Student: The target is nuclear transport factor 2 from Blepharisma stoltei: MADINTLGLQFAQFYYNGFQTNRESLRVLFNADSMLTFESDQFKGADAIIGKFHSLTAQSIVHHILTLDVQPSTTPGSMIILITGQLQMDQDAPLKFSQVFHLIPSGGSYICTNILFRLNLG

The starting design is a 64-residue minibinder: SSSNKKEFLNFVLEHLQMRIEEVAKHYPPEIKEILEELFEEAKKNKKARKILGDVIQELLEEAQ

Modelled complex:
């Protein structure tokens, strides 16, 4: 049996593998009310969010997780996941990023209601 | 891909198992036994998985 931190890591690995290999596979995470903030741009609903993922033009994007923090949120089974890490687009120098997910149980599966992504430029 | 779908299913099943343990903290042991029997079917049947998830959610909300 896994604890909440292990589950958060499993989710993050699924998410980044999907993002790197088949972004359409991530559509199952989103419903009409899901919201993405991506570098100050905001997207609502599965079509808009997946559309944003497809708009990214790098031929390869690889994520490396450096830190992961997980907390249960107010609804049973829900969790907030904070990740910091590095991403590498093509052969460019790695960039630091932060990412937040909020997951809730839905229909024996999960929905990501809120997702935020920010490059840590400084 | 089918690999990514398997990873998501593994995440879902691991989380359901954790939530069964959480239910067990609030209910008699016979409830956990019933949920574990449903969990075995949920591993291979999407409808069973939805039923199990809904039951777990209701039980945990009642315990709040």
């Amino acid at each position: 049996m896994a604890d909440i931190n292990t589950l958060g890591l499993q989710f993050a690995q699924f998410y980044y593998n999907g993002f790197q290999t088949n972004r359409e596979s991530l559509r199952v995470l989103f419903n009409a009310d899901s919201m993405l903030t991506f570098e100050s741009d905001q997207f609502k609903g599965a079509d808009a969010i997946i559309g944003k993922f497809h708009s990214l033009t790098a031929q390869s994007i690889v994520h490396h997780i450096l830190t992961l923090d997980v907390q249960p949120s107010t609804t049973p089974g829900s969790m907030i996941i904070l990740i910091t890490g590095q991403l590498q687009m093509d052969q460019d120098a790695p960039l630091k990023f932060s990412q937040v997910f909020h997951l809730i149980p839905s229909g024996g599966s999960y929905i990501c209601t809120n997702i935020l992504f920010r490059l840590n430029l400084g | 891909s089918s690999s990514n779908k398997k990873e998501f299913l593994n995440f879902v099943l691991e989380h359901l198992q954790m939530r069964i343990e959480e239910v067990a903290k609030h209910y008699p042991p016979e409830i956990k036994e019933i949920l574990e029997e449903l969990f075995e079917e949920a591993k291979k049947n999407k409808k069973a998985r939805k039923i199990l998830g809904d039951v777990i959610q209701e039980l945990l909300e009642e315990a709040q």

How does it sit?

Tutor: Its first helix lies across the target's Leu7, Phe11, Phe14 and Tyr110, while its third reaches the target loops bearing Pro76 and Gly107. All structures and binding changes here are computed, not measured.

Student: Is changing the binder's glutamate 7 to methionine predicted to enhance affinity, reduce it or be neutral?

Tutor: Enhance it greatly, making this the current lead. Glutamate touched target Phe14 and hydrogen-bonded to Asn17; methionine rests against both, plus Gln13. A flexible nonpolar chain probably suits that aromatic surface better than a charge.

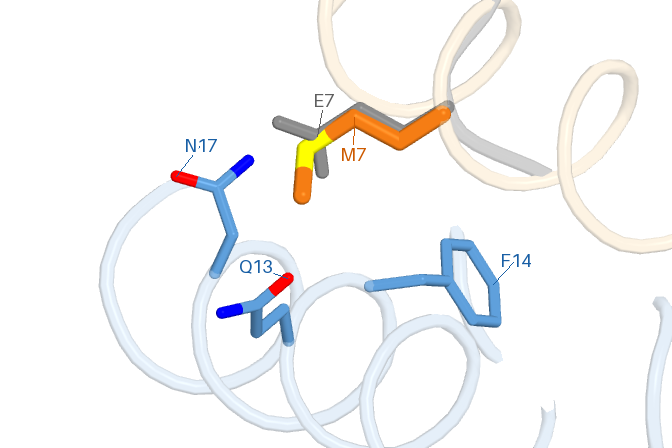
Glutamate 7 to methionine beside target Gln13, Phe14 and Asn17, with the old side chain gray, the new orange and target residues blue. These views use one predicted model apiece and draw its polar contacts as dashes; the description keeps to bonds found in a majority of the models.

Student: Characterise phenylalanine 8 to valine with phenylalanine 11 to aspartate.

Tutor: Severely impaired predicted binding, with no reliable placement. In the first helix, binder Phe8 covered target Phe14, Val28 and Leu29, and binder Phe11 met a largely hydrophobic patch including target Leu7, Phe11 and Leu103. Either loss could be responsible.

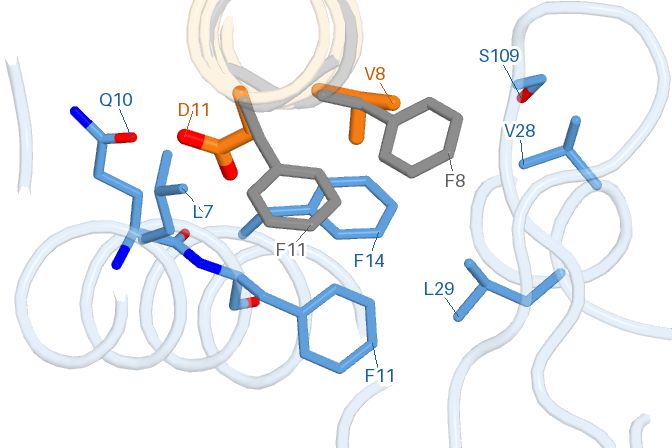
Valine 8 and aspartate 11, overlaid on the earlier pose, near target Leu7, Phe11, Phe14 and Val28.

Student: Which should bind more tightly, phenylalanine 11 to leucine or the current lead?

Tutor: The current lead, by a wide predicted margin. Leucine keeps target Gln10 and Phe11 but loses Leu7, Met79, Leu103 and Tyr110. Hydrophobicity alone seems insufficient without the ring's reach.

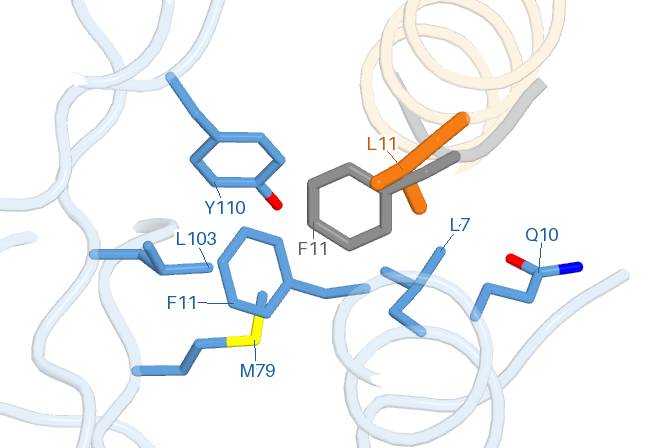
Phenylalanine 11 to leucine among target Leu7, Phe11, Leu103 and Tyr110.

Student: Summarise the consequence of methionine 7 to alanine.

Tutor: Reduced binding is predicted. Alanine, presumably too short, gives up the contacts with target Gln13, Phe14 and Asn17.

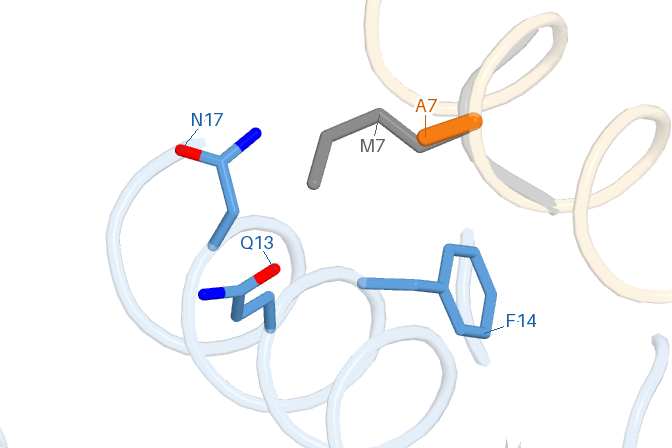
Methionine 7 to alanine beside target Gln13, Phe14 and Asn17.

Student: How would you classify leucine 60 to alanine?

Tutor: Affinity-enhancing in the prediction, so it becomes the current lead. Both side chains touch target Pro76 from the third helix, and a few contacts elsewhere disappear, leaving the gain unexplained.

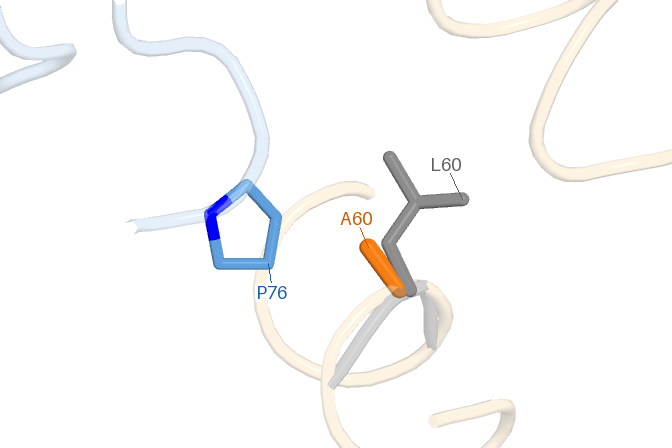
Leucine 60 to alanine beside target Pro76.

Student: What is the outcome of phenylalanine 11 to tyrosine with arginine 19 to glycine?

Tutor: Greatly impaired modelled binding, and no trustworthy pose. Tyrosine would bring a hydroxyl toward target Leu7, Phe11 and Leu103. Glycine removes arginine's hydrogen bond to the target Pro76 backbone and may loosen the first helix. Their effects cannot be separated.

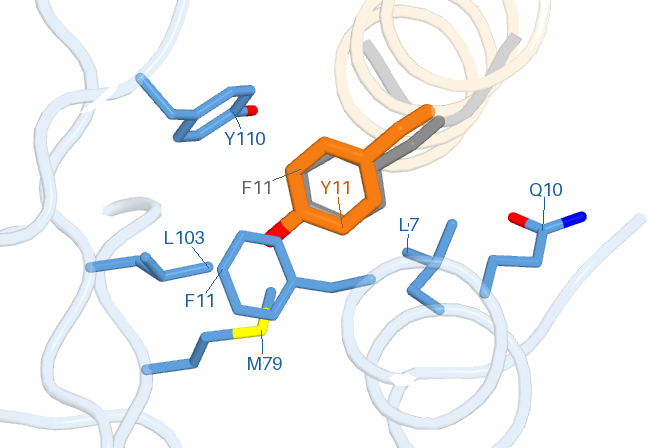
Phenylalanine 11 to tyrosine, overlaid on the earlier pose, near target Leu7, Phe11 and Leu103.

Student: Compare lysine 6 to glutamate with the current lead.

Tutor: They look equivalent in predicted binding, so lysine stays. Neither residue steadily touches the target, probably why reversing the charge matters little.

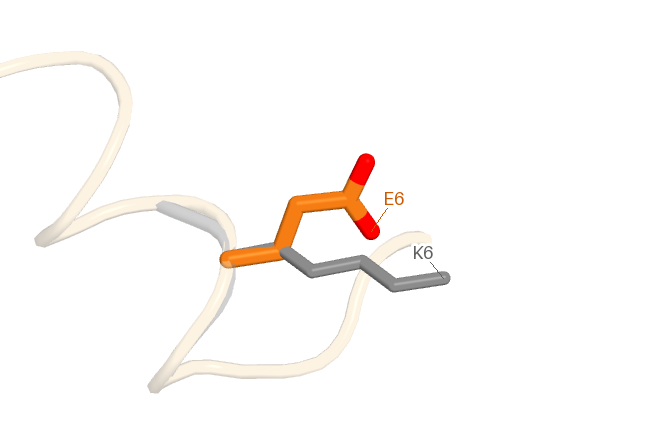
Lysine 6 to glutamate, with no target residue close enough to draw.

Student: What follows from glutamine 17 to glutamate?

Tutor: Essentially unaltered predicted binding; glutamine stays. Its contact with the target's terminal Met1 fades to a graze, suggesting that this contact contributes little.

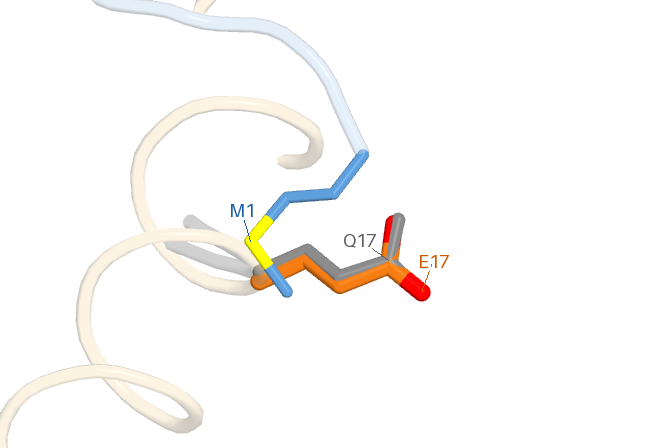
Glutamine 17 to glutamate near target Met1.

Student: Classify methionine 7 to glutamate.

Tutor: Affinity-reducing, as computed. Glutamate restores its hydrogen bond to target Asn17, but Gln13 contact goes, as does binder Asn4's bond to Asn17. Nonpolar coverage again appears more valuable.

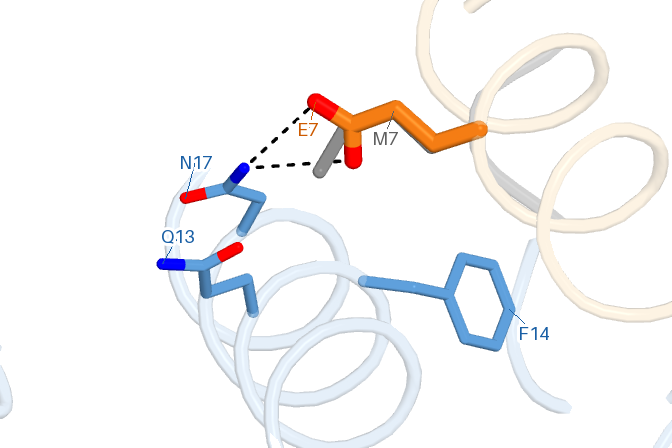
Methionine 7 to glutamate beside target Gln13, Phe14 and Asn17.

Student: Characterise asparagine 4 to phenylalanine with glutamate 14 to aspartate.

Tutor: Predicted binding is greatly impaired. Binder Asn4 hydrogen-bonded to target Asn17, Ser25 and the Gly18 backbone; phenylalanine fits against that region without those bonds. Aspartate gains a bond to target Gln10, which glutamate only brushed. I suspect position 4, but the pair cannot establish that.

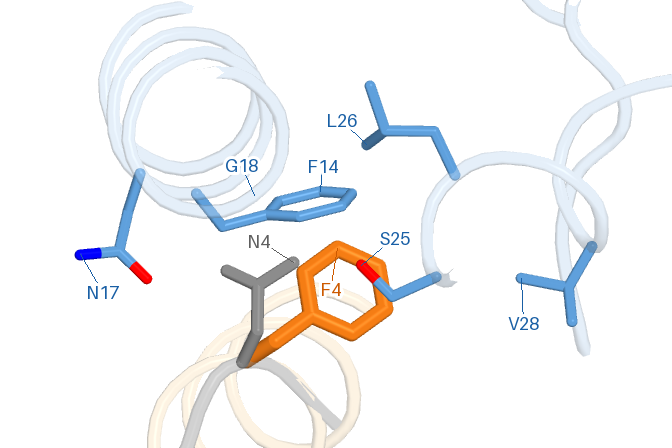
Asparagine 4 to phenylalanine near target Asn17, Gly18 and Ser25.

Student: Which binds more tightly, histidine 15 to phenylalanine with arginine 19 to methionine, or the current lead?

Tutor: The current lead is predicted to. Both new side chains touch the target, but histidine's hydrogen bond to target Tyr110 and arginine's to the Pro76 backbone vanish. Either polar link may matter.

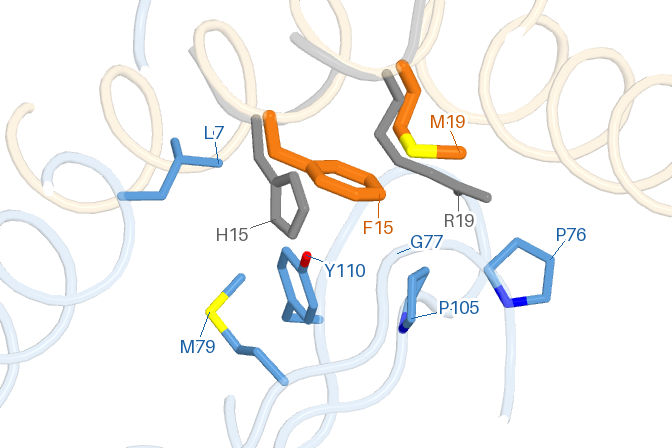
Histidine 15 to phenylalanine and arginine 19 to methionine near target Pro76 and Tyr110.

Student: Summarise phenylalanine 8 to serine.

Tutor: Sharply reduced predicted binding, with no dependable pose. Small, polar serine presumably cannot cover target Phe14, Val28 and Leu29 as the ring did.

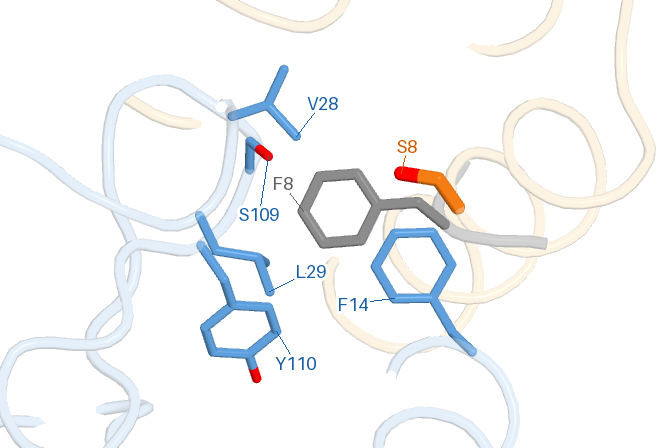
Phenylalanine 8 to serine near target Phe14, Val28 and Leu29.

Student: How do you classify valine 12 to isoleucine with glutamate 14 to leucine?

Tutor: As affinity-enhancing in the model; both enter the current lead. Isoleucine keeps valine's contacts with target Ser109 and Tyr110, while leucine settles against target Ala2 and Leu7, which glutamate merely skimmed. Extra nonpolar contact may help, though neither substitution earns the credit alone.

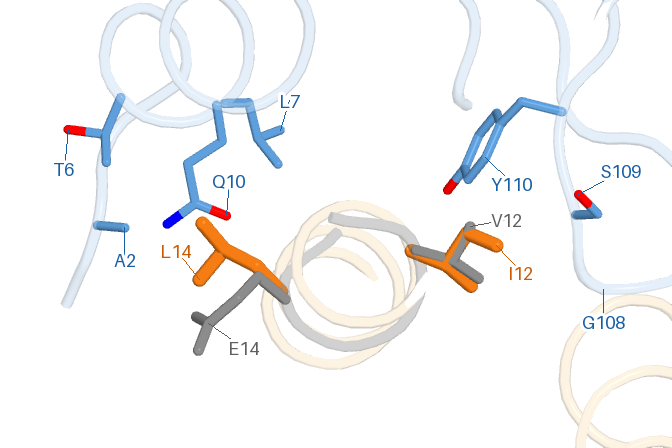
Valine 12 to isoleucine and glutamate 14 to leucine near target Ala2, Leu7, Ser109 and Tyr110.

Student: Characterise lysine 5 to glutamate with glutamate 61 to leucine.

Tutor: Improved predicted binding, and both join the current lead. Position 5 makes no lasting target contact either way. Leucine, unlike glutamate, reaches target Pro76's nonpolar ring, a plausible but unisolated cause.

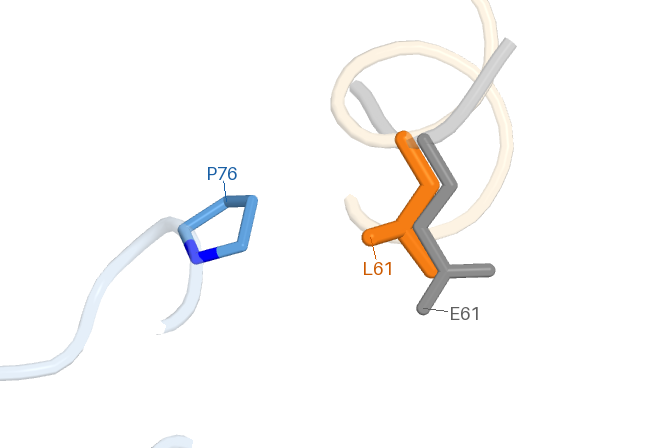
Glutamate 61 to leucine beside target Pro76.

Student: Compare leucine 14 to histidine plus leucine 61 to isoleucine with the current lead.

Tutor: Neither is predicted to bind appreciably tighter, so the leucines stay. Histidine trades target Ala2 for Thr6 and hydrogen-bonds to Gln10, while isoleucine scarcely reaches target Pro76. The effects may be small or may cancel.

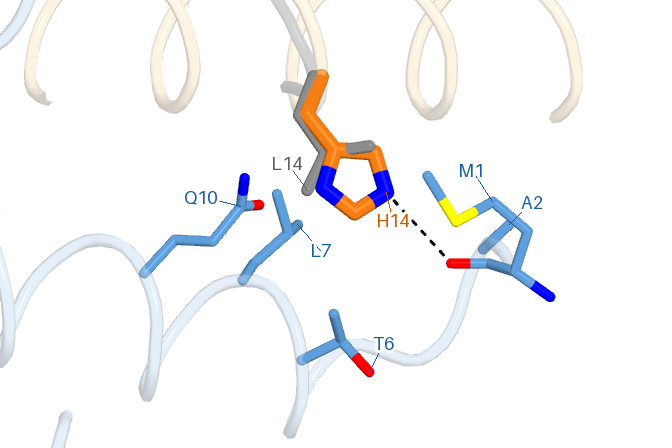
Leucine 14 to histidine near target Ala2, Thr6, Leu7 and Gln10.

Student: What is the consequence of arginine 49 to serine?

Tutor: Reduced computed binding. This third-helix arginine only grazed target Gly108, whereas serine hydrogen-bonds to its backbone, so the contacts don't explain the decline.

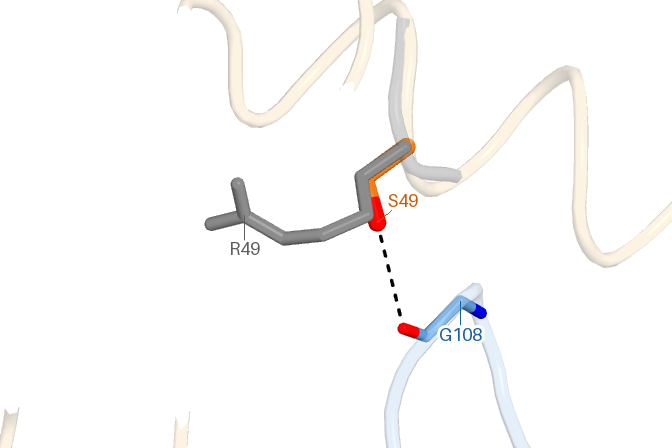
Arginine 49 to serine near target Gly108.

Student: Classify phenylalanine 11 to glutamate with glutamine 57 to isoleucine.

Tutor: Strongly affinity-reducing by prediction, with no credible placement. Burying a charge among target Leu7, Phe11 and Leu103 is probably costly, but isoleucine also forfeits glutamine's hydrogen bond to the target Pro76 backbone.

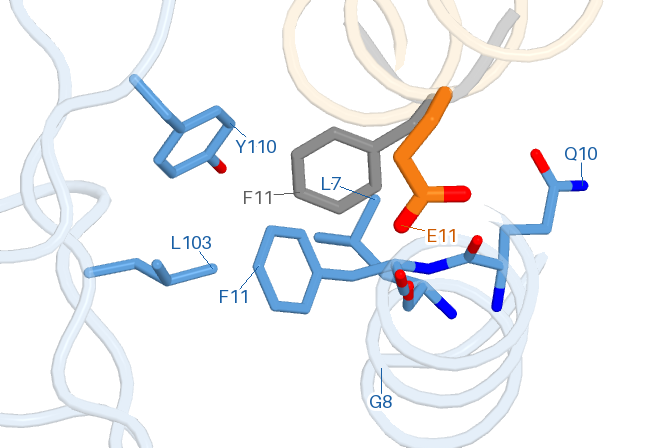
Phenylalanine 11 to glutamate, overlaid on the earlier pose, near target Leu7, Phe11 and Leu103.

Student: Characterise asparagine 4 to tyrosine.

Tutor: Impaired predicted binding. Tyrosine hydrogen-bonds to target Asn22 and touches Ser25, but loses asparagine's bonds to Asn17, Gly18 and Ser25. A compact amide seems to suit this polar site better than a ring.

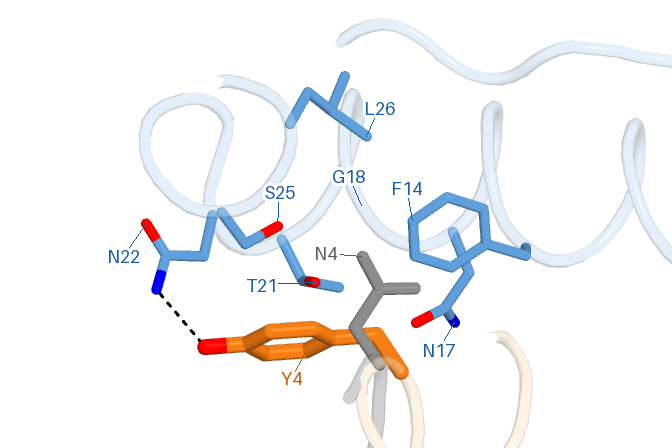
Asparagine 4 to tyrosine near target Asn17, Gly18, Asn22 and Ser25.

Student: Which design is best overall?

Tutor: The one carrying Glu5, Met7, Ile12, Leu14, Ala60 and Leu61, with a confidently modelled interface and far better predicted binding than the start: SSSNEKMFLNFILLHLQMRIEEVAKHYPPEIKEILEELFEEAKKNKKARKILGDVIQELALEAQ

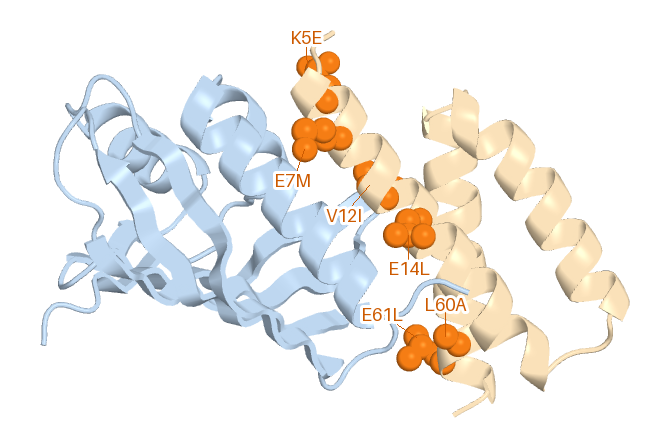
The final complex, target pale blue and binder pale orange, with substituted side chains as orange spheres.

Student: What does this target want from a binder?

Tutor: The predictions favor a first helix with phenylalanines at 8 and 11 covering the target's hydrophobic patches, methionine at 7 against target Phe14, and asparagine at 4 making hydrogen bonds. Near target Pro76, they favor alanine over leucine at 60. With evidence only from paired substitutions, they also favor Ile12, Leu14 and Leu61 for packing, and His15 and Arg19 for polar links. They argue against shrinking or adding polarity to either phenylalanine, alanine or glutamate at 7, aromatic rings at 4, and serine at 49.